# Design review: a nanobody against a YdeI/OmpD-associated protein

This site asks a binder to cover a nonpolar helical surface, made of phenylalanine, valine, leucine and cysteine, while accommodating the aspartates and lysine beside it. Burying the nonpolar groups is generally favorable, but stripping water from the charged ones is costly unless they find new partners. The target is a YdeI/OmpD-associated family protein from Flavobacteriaceae, and the binder is a nanobody (VHH). All structures and binding outcomes here are computed rather than measured.

Target sequence: MNAIQEAYFERDTDWFDWLVKNHNKEKGVYLIFYKLETNIPTMRWEEAVKVALCFGWIDSKVQSLGDGKRRQYFCQRNPKSSWSAINKK

Starting nanobody: QVQLQESGGGLVQAGGSLRLSCTVSGRTLRNDMVGWFRQAAGKGREFVAAMFWDDGLTYHTDSVKGRFTISKDSAKNTMYLQMNSLKPEDTAVYYCAHVEAGRVVTDADAVANWGQGTQVTVSS

Predicted starting complex, target first:
């Protein structure tokens, strides 16, 4: 069973840039978020969800990792419905 | 039906500035994105910048970050692209584009509606 990659982005624009390069190559990624009290700059979850929608990606379950850290899975809504396939109705 | 009308293109020297406008009409754009693509001679249409119509969050391709700013005037249903520090490689036809939520915003094939285009030419 292959480990799913984790990524941390300080800003929503960094997440956008990652998705530009990877949205059709990767099935999903765990995004790492740090709570405000850690003083580790982290994009807002709400921004991350909106950016993911620009690429047909969705969020799912969150997992606390302790020490003000959590991860949340983001993935393609439907990996088999790539727009590179023959026209779909 | 979303209709898009661009204006503001022209000829400018390198280092100069232009502001493009895109008037948006038709149905209400909720969580959709509106933005700009450009097409240089002999190339396909490539993503430049986009914004969420509702809350104004904006995103730019790397080559224009820090130089181009996308914005809107909601009272006029008009989106703008302020282009500063223009370079000859920015020469292209610029298209206003509408992308529905859930579609790939950087993929020209996912664009639901296009404007007619406006030429920007940057001379050295």
């Amino acid at each position: 069973m292959n480990a799913i990659q984790e990524a941390y982005f300080e800003r929503d624009t960094d997440w956008f840039d990652w998705l530009v390069k990877n949205h059709n190559k990767e099935k999903g990624v765990y995004l790492i978020f740090y709570k405000l009290e850690t003083n580790i700059p982290t994009m807002r979850w709400e921004e991350a969800v909106k950016v993911a929608l620009c690429f047909g990606w969705i969020d799912s379950k969150v997992q606390s990792l302790g020490d003000g850290k959590r991860r949340q899975y983001f993935c393609q809504r439907n990996p088999k419905s790539s727009w590179s396939a023959i026209n779909k109705k | 039906q979303v209709q898009l009308q661009e204006s503001g293109g022209g000829l400018v020297q390198a280092g100069g500035s232009l502001r493009l406008s895109c008037t948006v009409s038709g149905r209400t754009l909720r969580n959709d994105m509106v933005g700009w693509f450009r097409q240089a001679a002999g190339k396909g249409r490539e993503f430049v910048a986009a914004m969420f119509w509702d809350d104004g969050l904006t995103y730019h391709t790397d080559s224009v970050k820090g130089r181009f700013t996308i914005s809107k005037d909601s009272a006029k249903n008009t989106m703008y692209l302020q282009m500063n520090s223009l370079k000859p490689e920015d020469t292209a036809v610029y298209y206003c584009a509408h992308v529905e939520a859930g579609r790939v915003v950087t993929d020209a094939d996912a664009v639901a509606n296009w404007g007619q285009g406006t030429q920007v030419t940057v001379s050295s």

Numbering is sequential along each chain and follows no antibody scheme. Each candidate is made from, and compared with, the working design, meaning the best so far. Initially that is the starting nanobody, whose CDR2 and CDR3 loops supply most of the modelled interface.

## The CDR3 edge and the CDR2 face

Arg103→Ile, in CDR3, ranks far worse. The arginine lies against target Trp83, whereas the isoleucine candidate cannot be placed on the target with confidence. A long, flexible, charged side chain gives way to a nonpolar one that branches next to the backbone, which may suit this loop poorly.

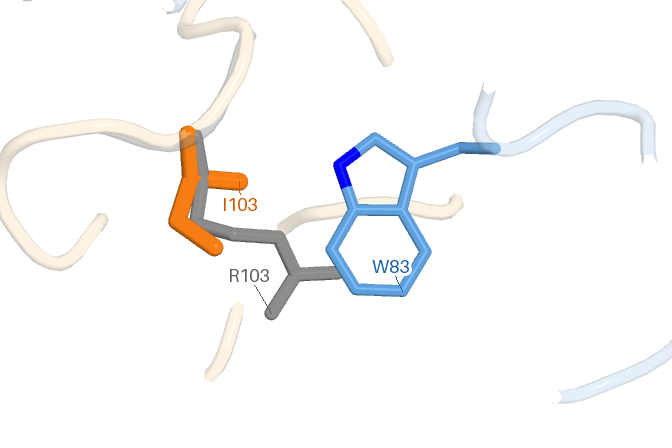
Arg103→Ile overlaid on the working design's pose near target Trp83, with the old side chain gray, the new one orange and the target blue. Only one of the repeated predictions is pictured each time, with dashes for its possible hydrogen bonds; the text follows the consensus of the predictions, so the two can differ.

Asp55→Glu with Leu57→Phe, both in CDR2, is predicted to be deleterious. Glu55 keeps the salt bridge to target Lys50 and adds packing against it. Leu57 only grazes target Glu47 and Lys50, but Phe57 reaches target Asp12, Thr13, Phe16 and Val51, the patch that binder Tyr59 occupies. The tyrosine loses target Asp12 and Val51 and hydrogen-bonds to target Asp17 instead. The rings may compete for one surface, though neither mutation is isolated.

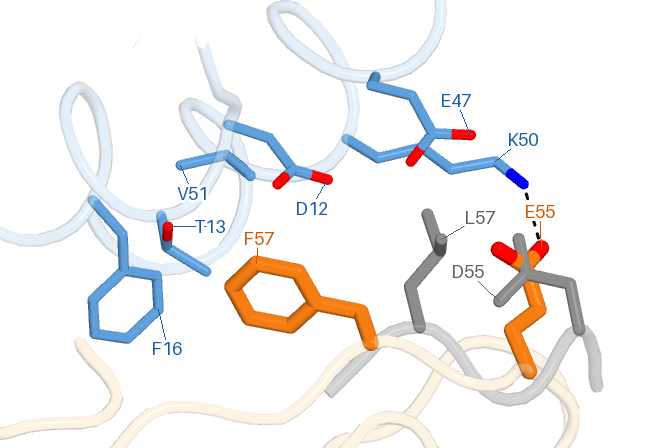
Leu57→Phe and Asp55→Glu with target Asp12, Thr13, Phe16, Glu47, Lys50 and Val51.

With Tyr59→Met, computed binding goes down sharply. The CDR2 tyrosine hydrogen-bonds to target Asp12 and rests against it and target Thr13, Phe16 and Val51. Methionine offers neither a flat ring nor a hydroxyl, which may be why no reliable complex emerges.

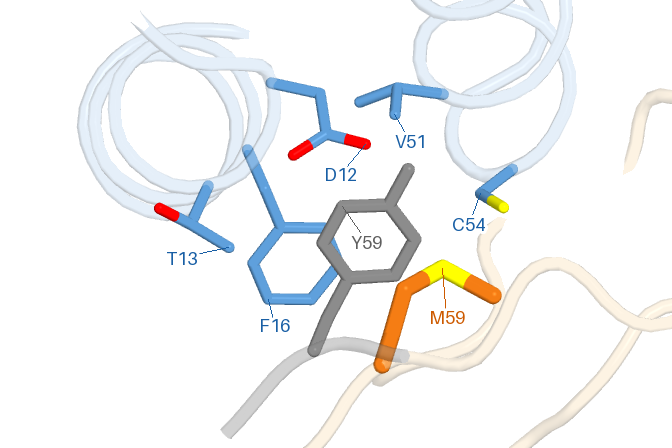
Tyr59→Met among target Asp12, Thr13, Phe16, Val51 and Cys54.

Leu57→Val ranks much lower, and its placement is uncertain. The leucine's marginal contacts with target Glu47 and Lys50 do not explain so large a loss.

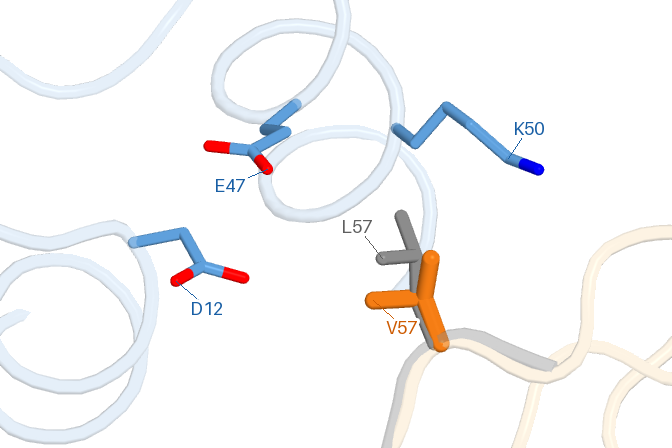
Leu57→Val on the working design's pose, near target Asp12, Glu47 and Lys50.

The CDR2 pair Thr58→Ile and Tyr59→His ranks worse. Binder Thr58 only brushes target Thr13, and the new contacts cannot be read reliably. Histidine's smaller ring may fail to span target Asp12 and Phe16 as tyrosine does, but the isoleucine could also contribute.

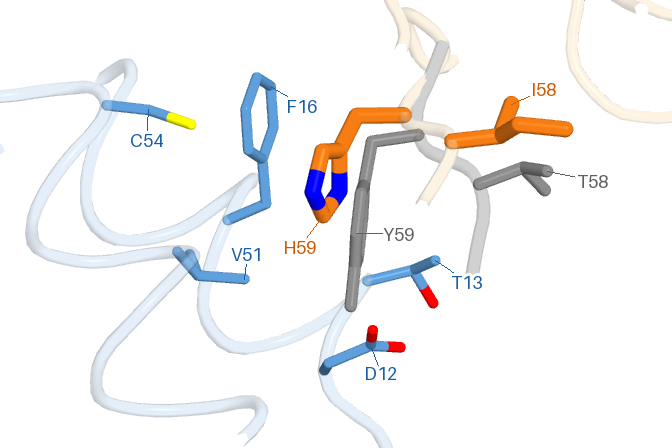
Thr58→Ile and Tyr59→His with target Asp12, Thr13, Phe16 and Val51.

## Around target Trp83, Lys50 and Phe55

Arg103→Gln is predicted to be neutral and is not kept. Glutamine gives up the packing against target Trp83 and only skims target Leu53, Cys54 and Phe55. This suggests that neither the charge nor the tryptophan contact is essential, at least with a flexible, polar replacement.

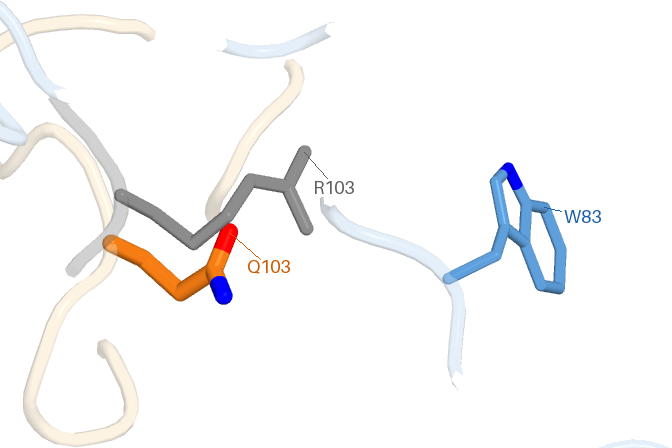
Arg103→Gln beside target Trp83.

Phe52→Asp with Asp55→Tyr, in CDR2, ranks far lower. The pair removes both a ring that lies against target Lys50 and Cys54 and a salt bridge to that lysine, leaving no trustworthy binding geometry. Burying a carboxylate in the ring's place is plausibly costly, although the two effects cannot be separated.

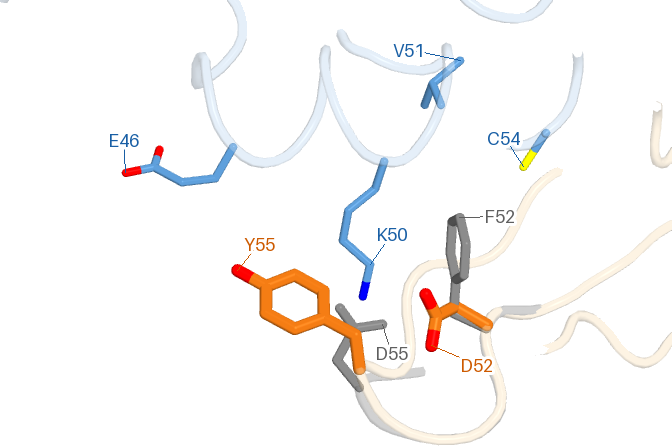
Phe52→Asp and Asp55→Tyr on the working design's pose, with target Glu46, Lys50, Val51 and Cys54.

Thr106→Val, in CDR3, lowers computed binding. Swapping the hydroxyl for a methyl preserves contact with target Phe55 and adds target Phe16, while binder Val104 gains a backbone hydrogen bond to target Cys54. These gains leave the decline unexplained, and show that more contact need not mean a higher rank.

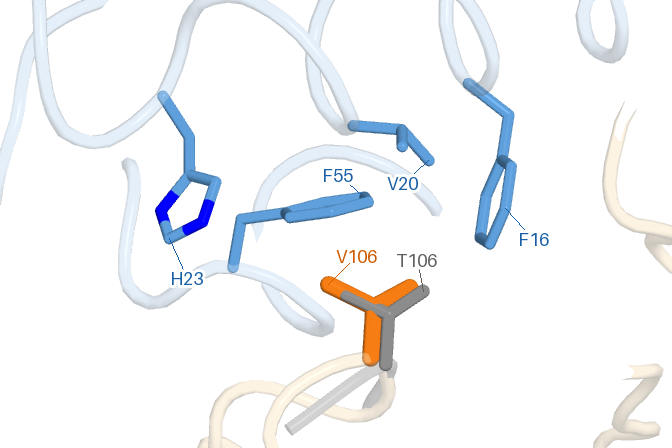
Thr106→Val with target Phe16, Val20, His23 and Phe55.

Combining Asp55→Glu with Thr106→Tyr is predicted to be strongly deleterious. The original residues meet target Lys50 and Phe55 respectively, while the candidate has no well-defined placement. Glutamate conserves the charge, so tyrosine's bulk is a reasonable but unproven suspect.

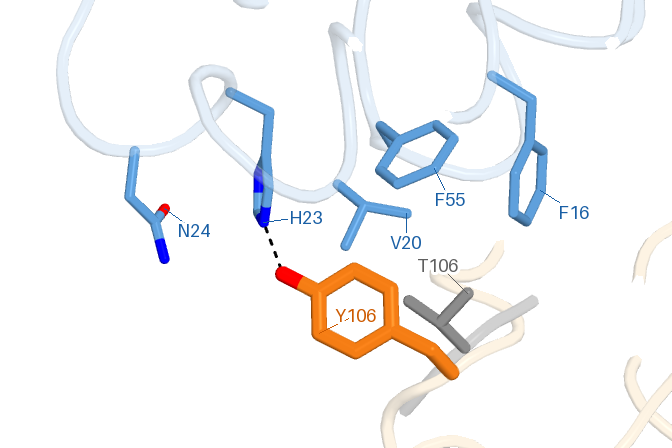
Thr106→Tyr with target Phe16, Val20, His23, Asn24 and Phe55.

## The surface around target Phe16 and His23

Phe52→Tyr with Tyr59→Phe ranks far worse. One hydroxyl is added to the ring facing target Lys50 and Cys54, and the one that bonds to target Asp12 is removed. The complex is no longer modelled with confidence. Either mutation could be responsible, but keeping both positions aromatic is evidently not enough.

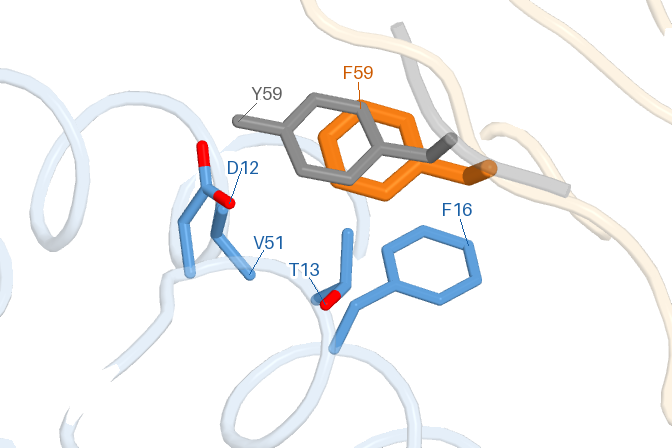
Tyr59→Phe with target Asp12, Thr13, Phe16 and Val51.

For Val104→Phe, in CDR3, computed binding falls steeply. Valine sits against target His23 and Phe55, whereas phenylalanine yields no dependable arrangement. The ring may be too large for a stretch of loop whose backbone lies close against the target.

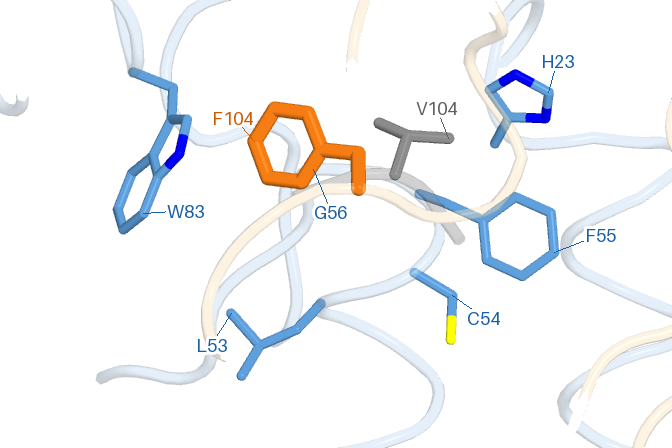
Val104→Phe with target His23, Leu53, Cys54, Phe55 and Trp83.

Tyr59→Lys ranks much worse, with the binding mode unresolved. Lysine could in principle pair with target Asp12 or Asp17, but it probably cannot replace the ring's coverage of target Phe16 and Val51.

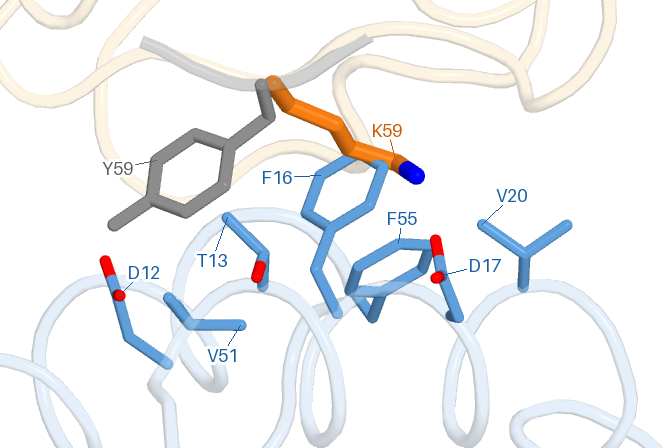
Tyr59→Lys on the working design's pose, near target Asp12, Phe16, Asp17 and Val51.

## CDR3 beside target Trp83

Arg103→Trp is predicted to be deleterious. The new ring contacts target Trp83, as arginine does, so the contacts offer no clear cause.

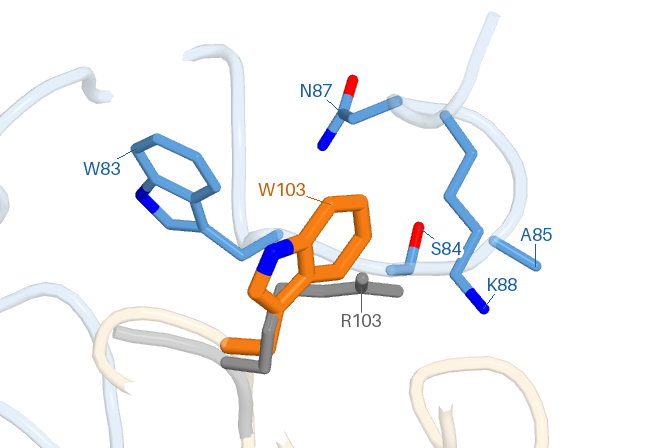
Arg103→Trp with target Trp83, Ser84, Ala85, Asn87 and Lys88.

Arg103→Val ranks far lower. The arginine that meets target Trp83 is gone, and no convincing complex forms in the model. With glutamine tolerated, tryptophan worse, and isoleucine and valine much worse, the position appears to prefer flexible polar residues and to particularly disfavor nonpolar ones branched at the β-carbon.

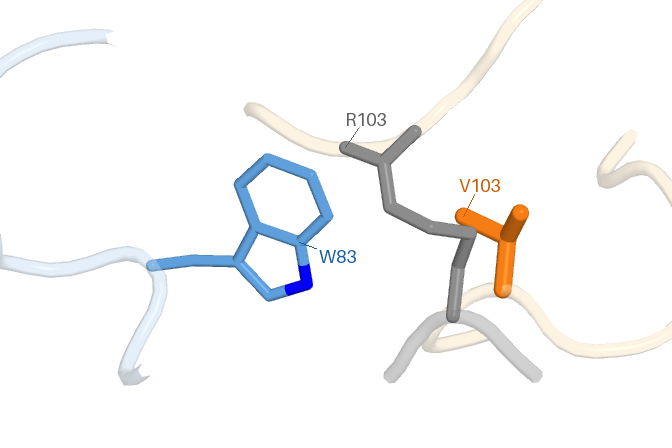
Arg103→Val on the working design's pose, beside target Trp83.

## The rim and the CDR3 contact with target Phe55

Thr58→Ala, in CDR2, ranks better and becomes the working design. Threonine makes only glancing contact with target Thr13, and alanine has no consistent target partner, so direct contacts do not explain the gain. A smaller side chain might help neighboring binder Tyr59 settle.

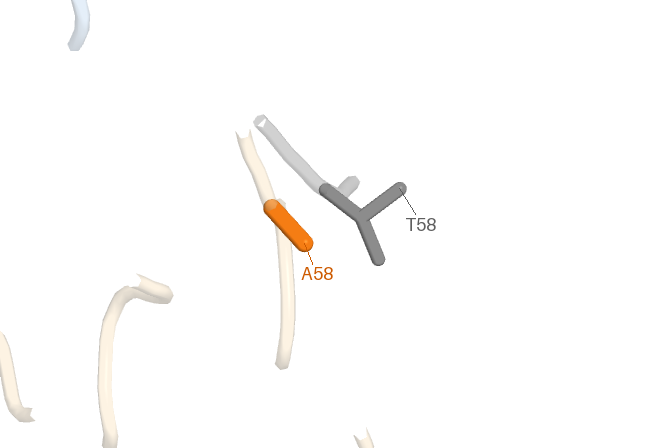
Thr58→Ala, with no target residue close enough to draw.

On the Ala58 background, Val104→Ala with Thr106→Val is predicted to be strongly deleterious. Both positions still touch target Phe55, but Ala104 no longer reaches target His23. Thr106→Val alone is less damaging on the starting background, which suggests that shortening Val104 adds a penalty of its own.

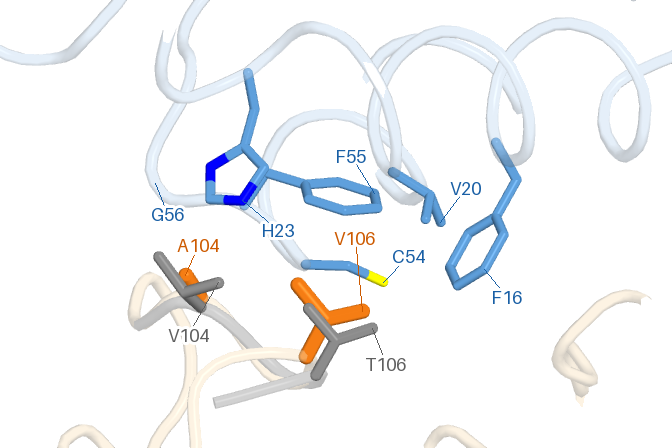
Val104→Ala and Thr106→Val with target Phe16, His23, Cys54 and Phe55.

Asn31→Gln, in CDR1, leaves computed binding about level and is not carried forward. Asparagine lightly touches target Leu53. The longer amide brushes target Lys50 as well, but engages neither firmly.

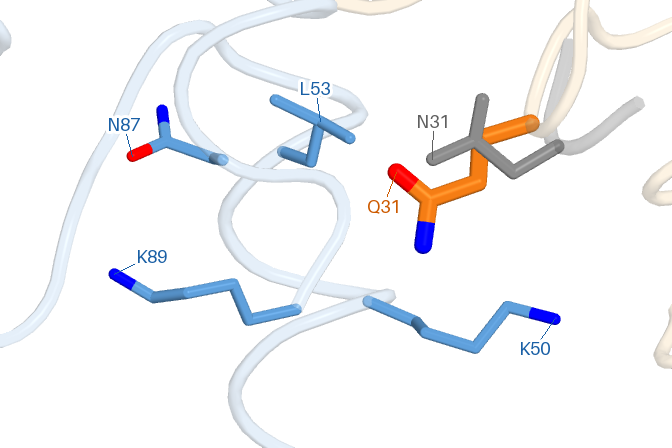
Asn31→Gln with target Lys50, Leu53, Asn87 and Lys89.

Asp55→Thr with Arg103→Lys is predicted to be beneficial, and both mutations join the working design. Thr55 gives up the salt bridge and scarcely meets target Lys50, while binder Asn31 gains a hydrogen bond to that lysine. On this background Arg103 only skims target Leu53 through Gly56, and Lys103, also flexible and polar, does the same. Rearranged polar contacts around target Lys50 may account for the gain, but neither mutation can be credited alone.

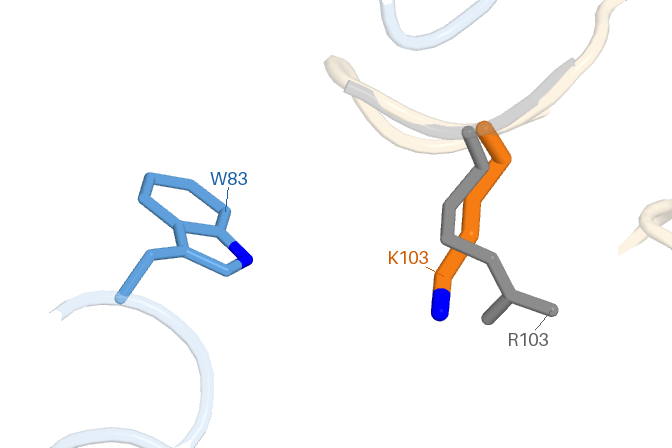
Arg103→Lys beside target Trp83.

## The whole interface

The best design overall carries Asp55→Thr, Thr58→Ala and Arg103→Lys. It ranks far better than the start, and its predicted interface is moderately confident.

Final nanobody: QVQLQESGGGLVQAGGSLRLSCTVSGRTLRNDMVGWFRQAAGKGREFVAAMFWDTGLAYHTDSVKGRFTISKDSAKNTMYLQMNSLKPEDTAVYYCAHVEAGKVVTDADAVANWGQGTQVTVSS

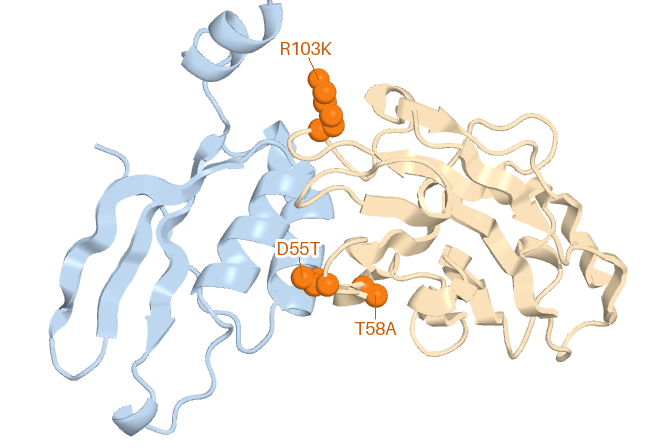
The final complex, with the target pale blue, the binder pale orange and the side chains that differ from the start as orange spheres.

The predictions favor keeping the nonpolar center intact. Binder Tyr59 supplies a ring for target Phe16 and Val51 and a hydroxyl for target Asp12, and binder Phe52 covers target Lys50 and Cys54. In CDR3, medium-sized Val104 meets target His23 and Phe55, and small, polar Thr106 also meets that phenylalanine. Every candidate that alters one of these binder residues ranks lower, though Phe52 changes only in pairs.

Other modelled contacts are untested by mutation. Binder Met33 lies against target Cys54, binder Phe47 against target Phe16, and binder Val105 against both. The backbones of binder Gly102 and Val105 hydrogen-bond to target Leu53 and Cys54 respectively. Target Asp17 pairs with binder Lys65 but also sits near the like charge of binder Asp62.

At the rim, the predictions favor alanine at binder position 58 and a flexible polar residue at 103. Threonine is accommodated at binder position 55, with target Lys50 held by a hydrogen bond from binder Asn31 and a salt bridge from binder Asp54. On the binder, the predictions argue against replacing Leu57 with valine or, less certainly, a ring that crowds Tyr59, against nonpolar residues at 103, and against making Val104 much larger or smaller.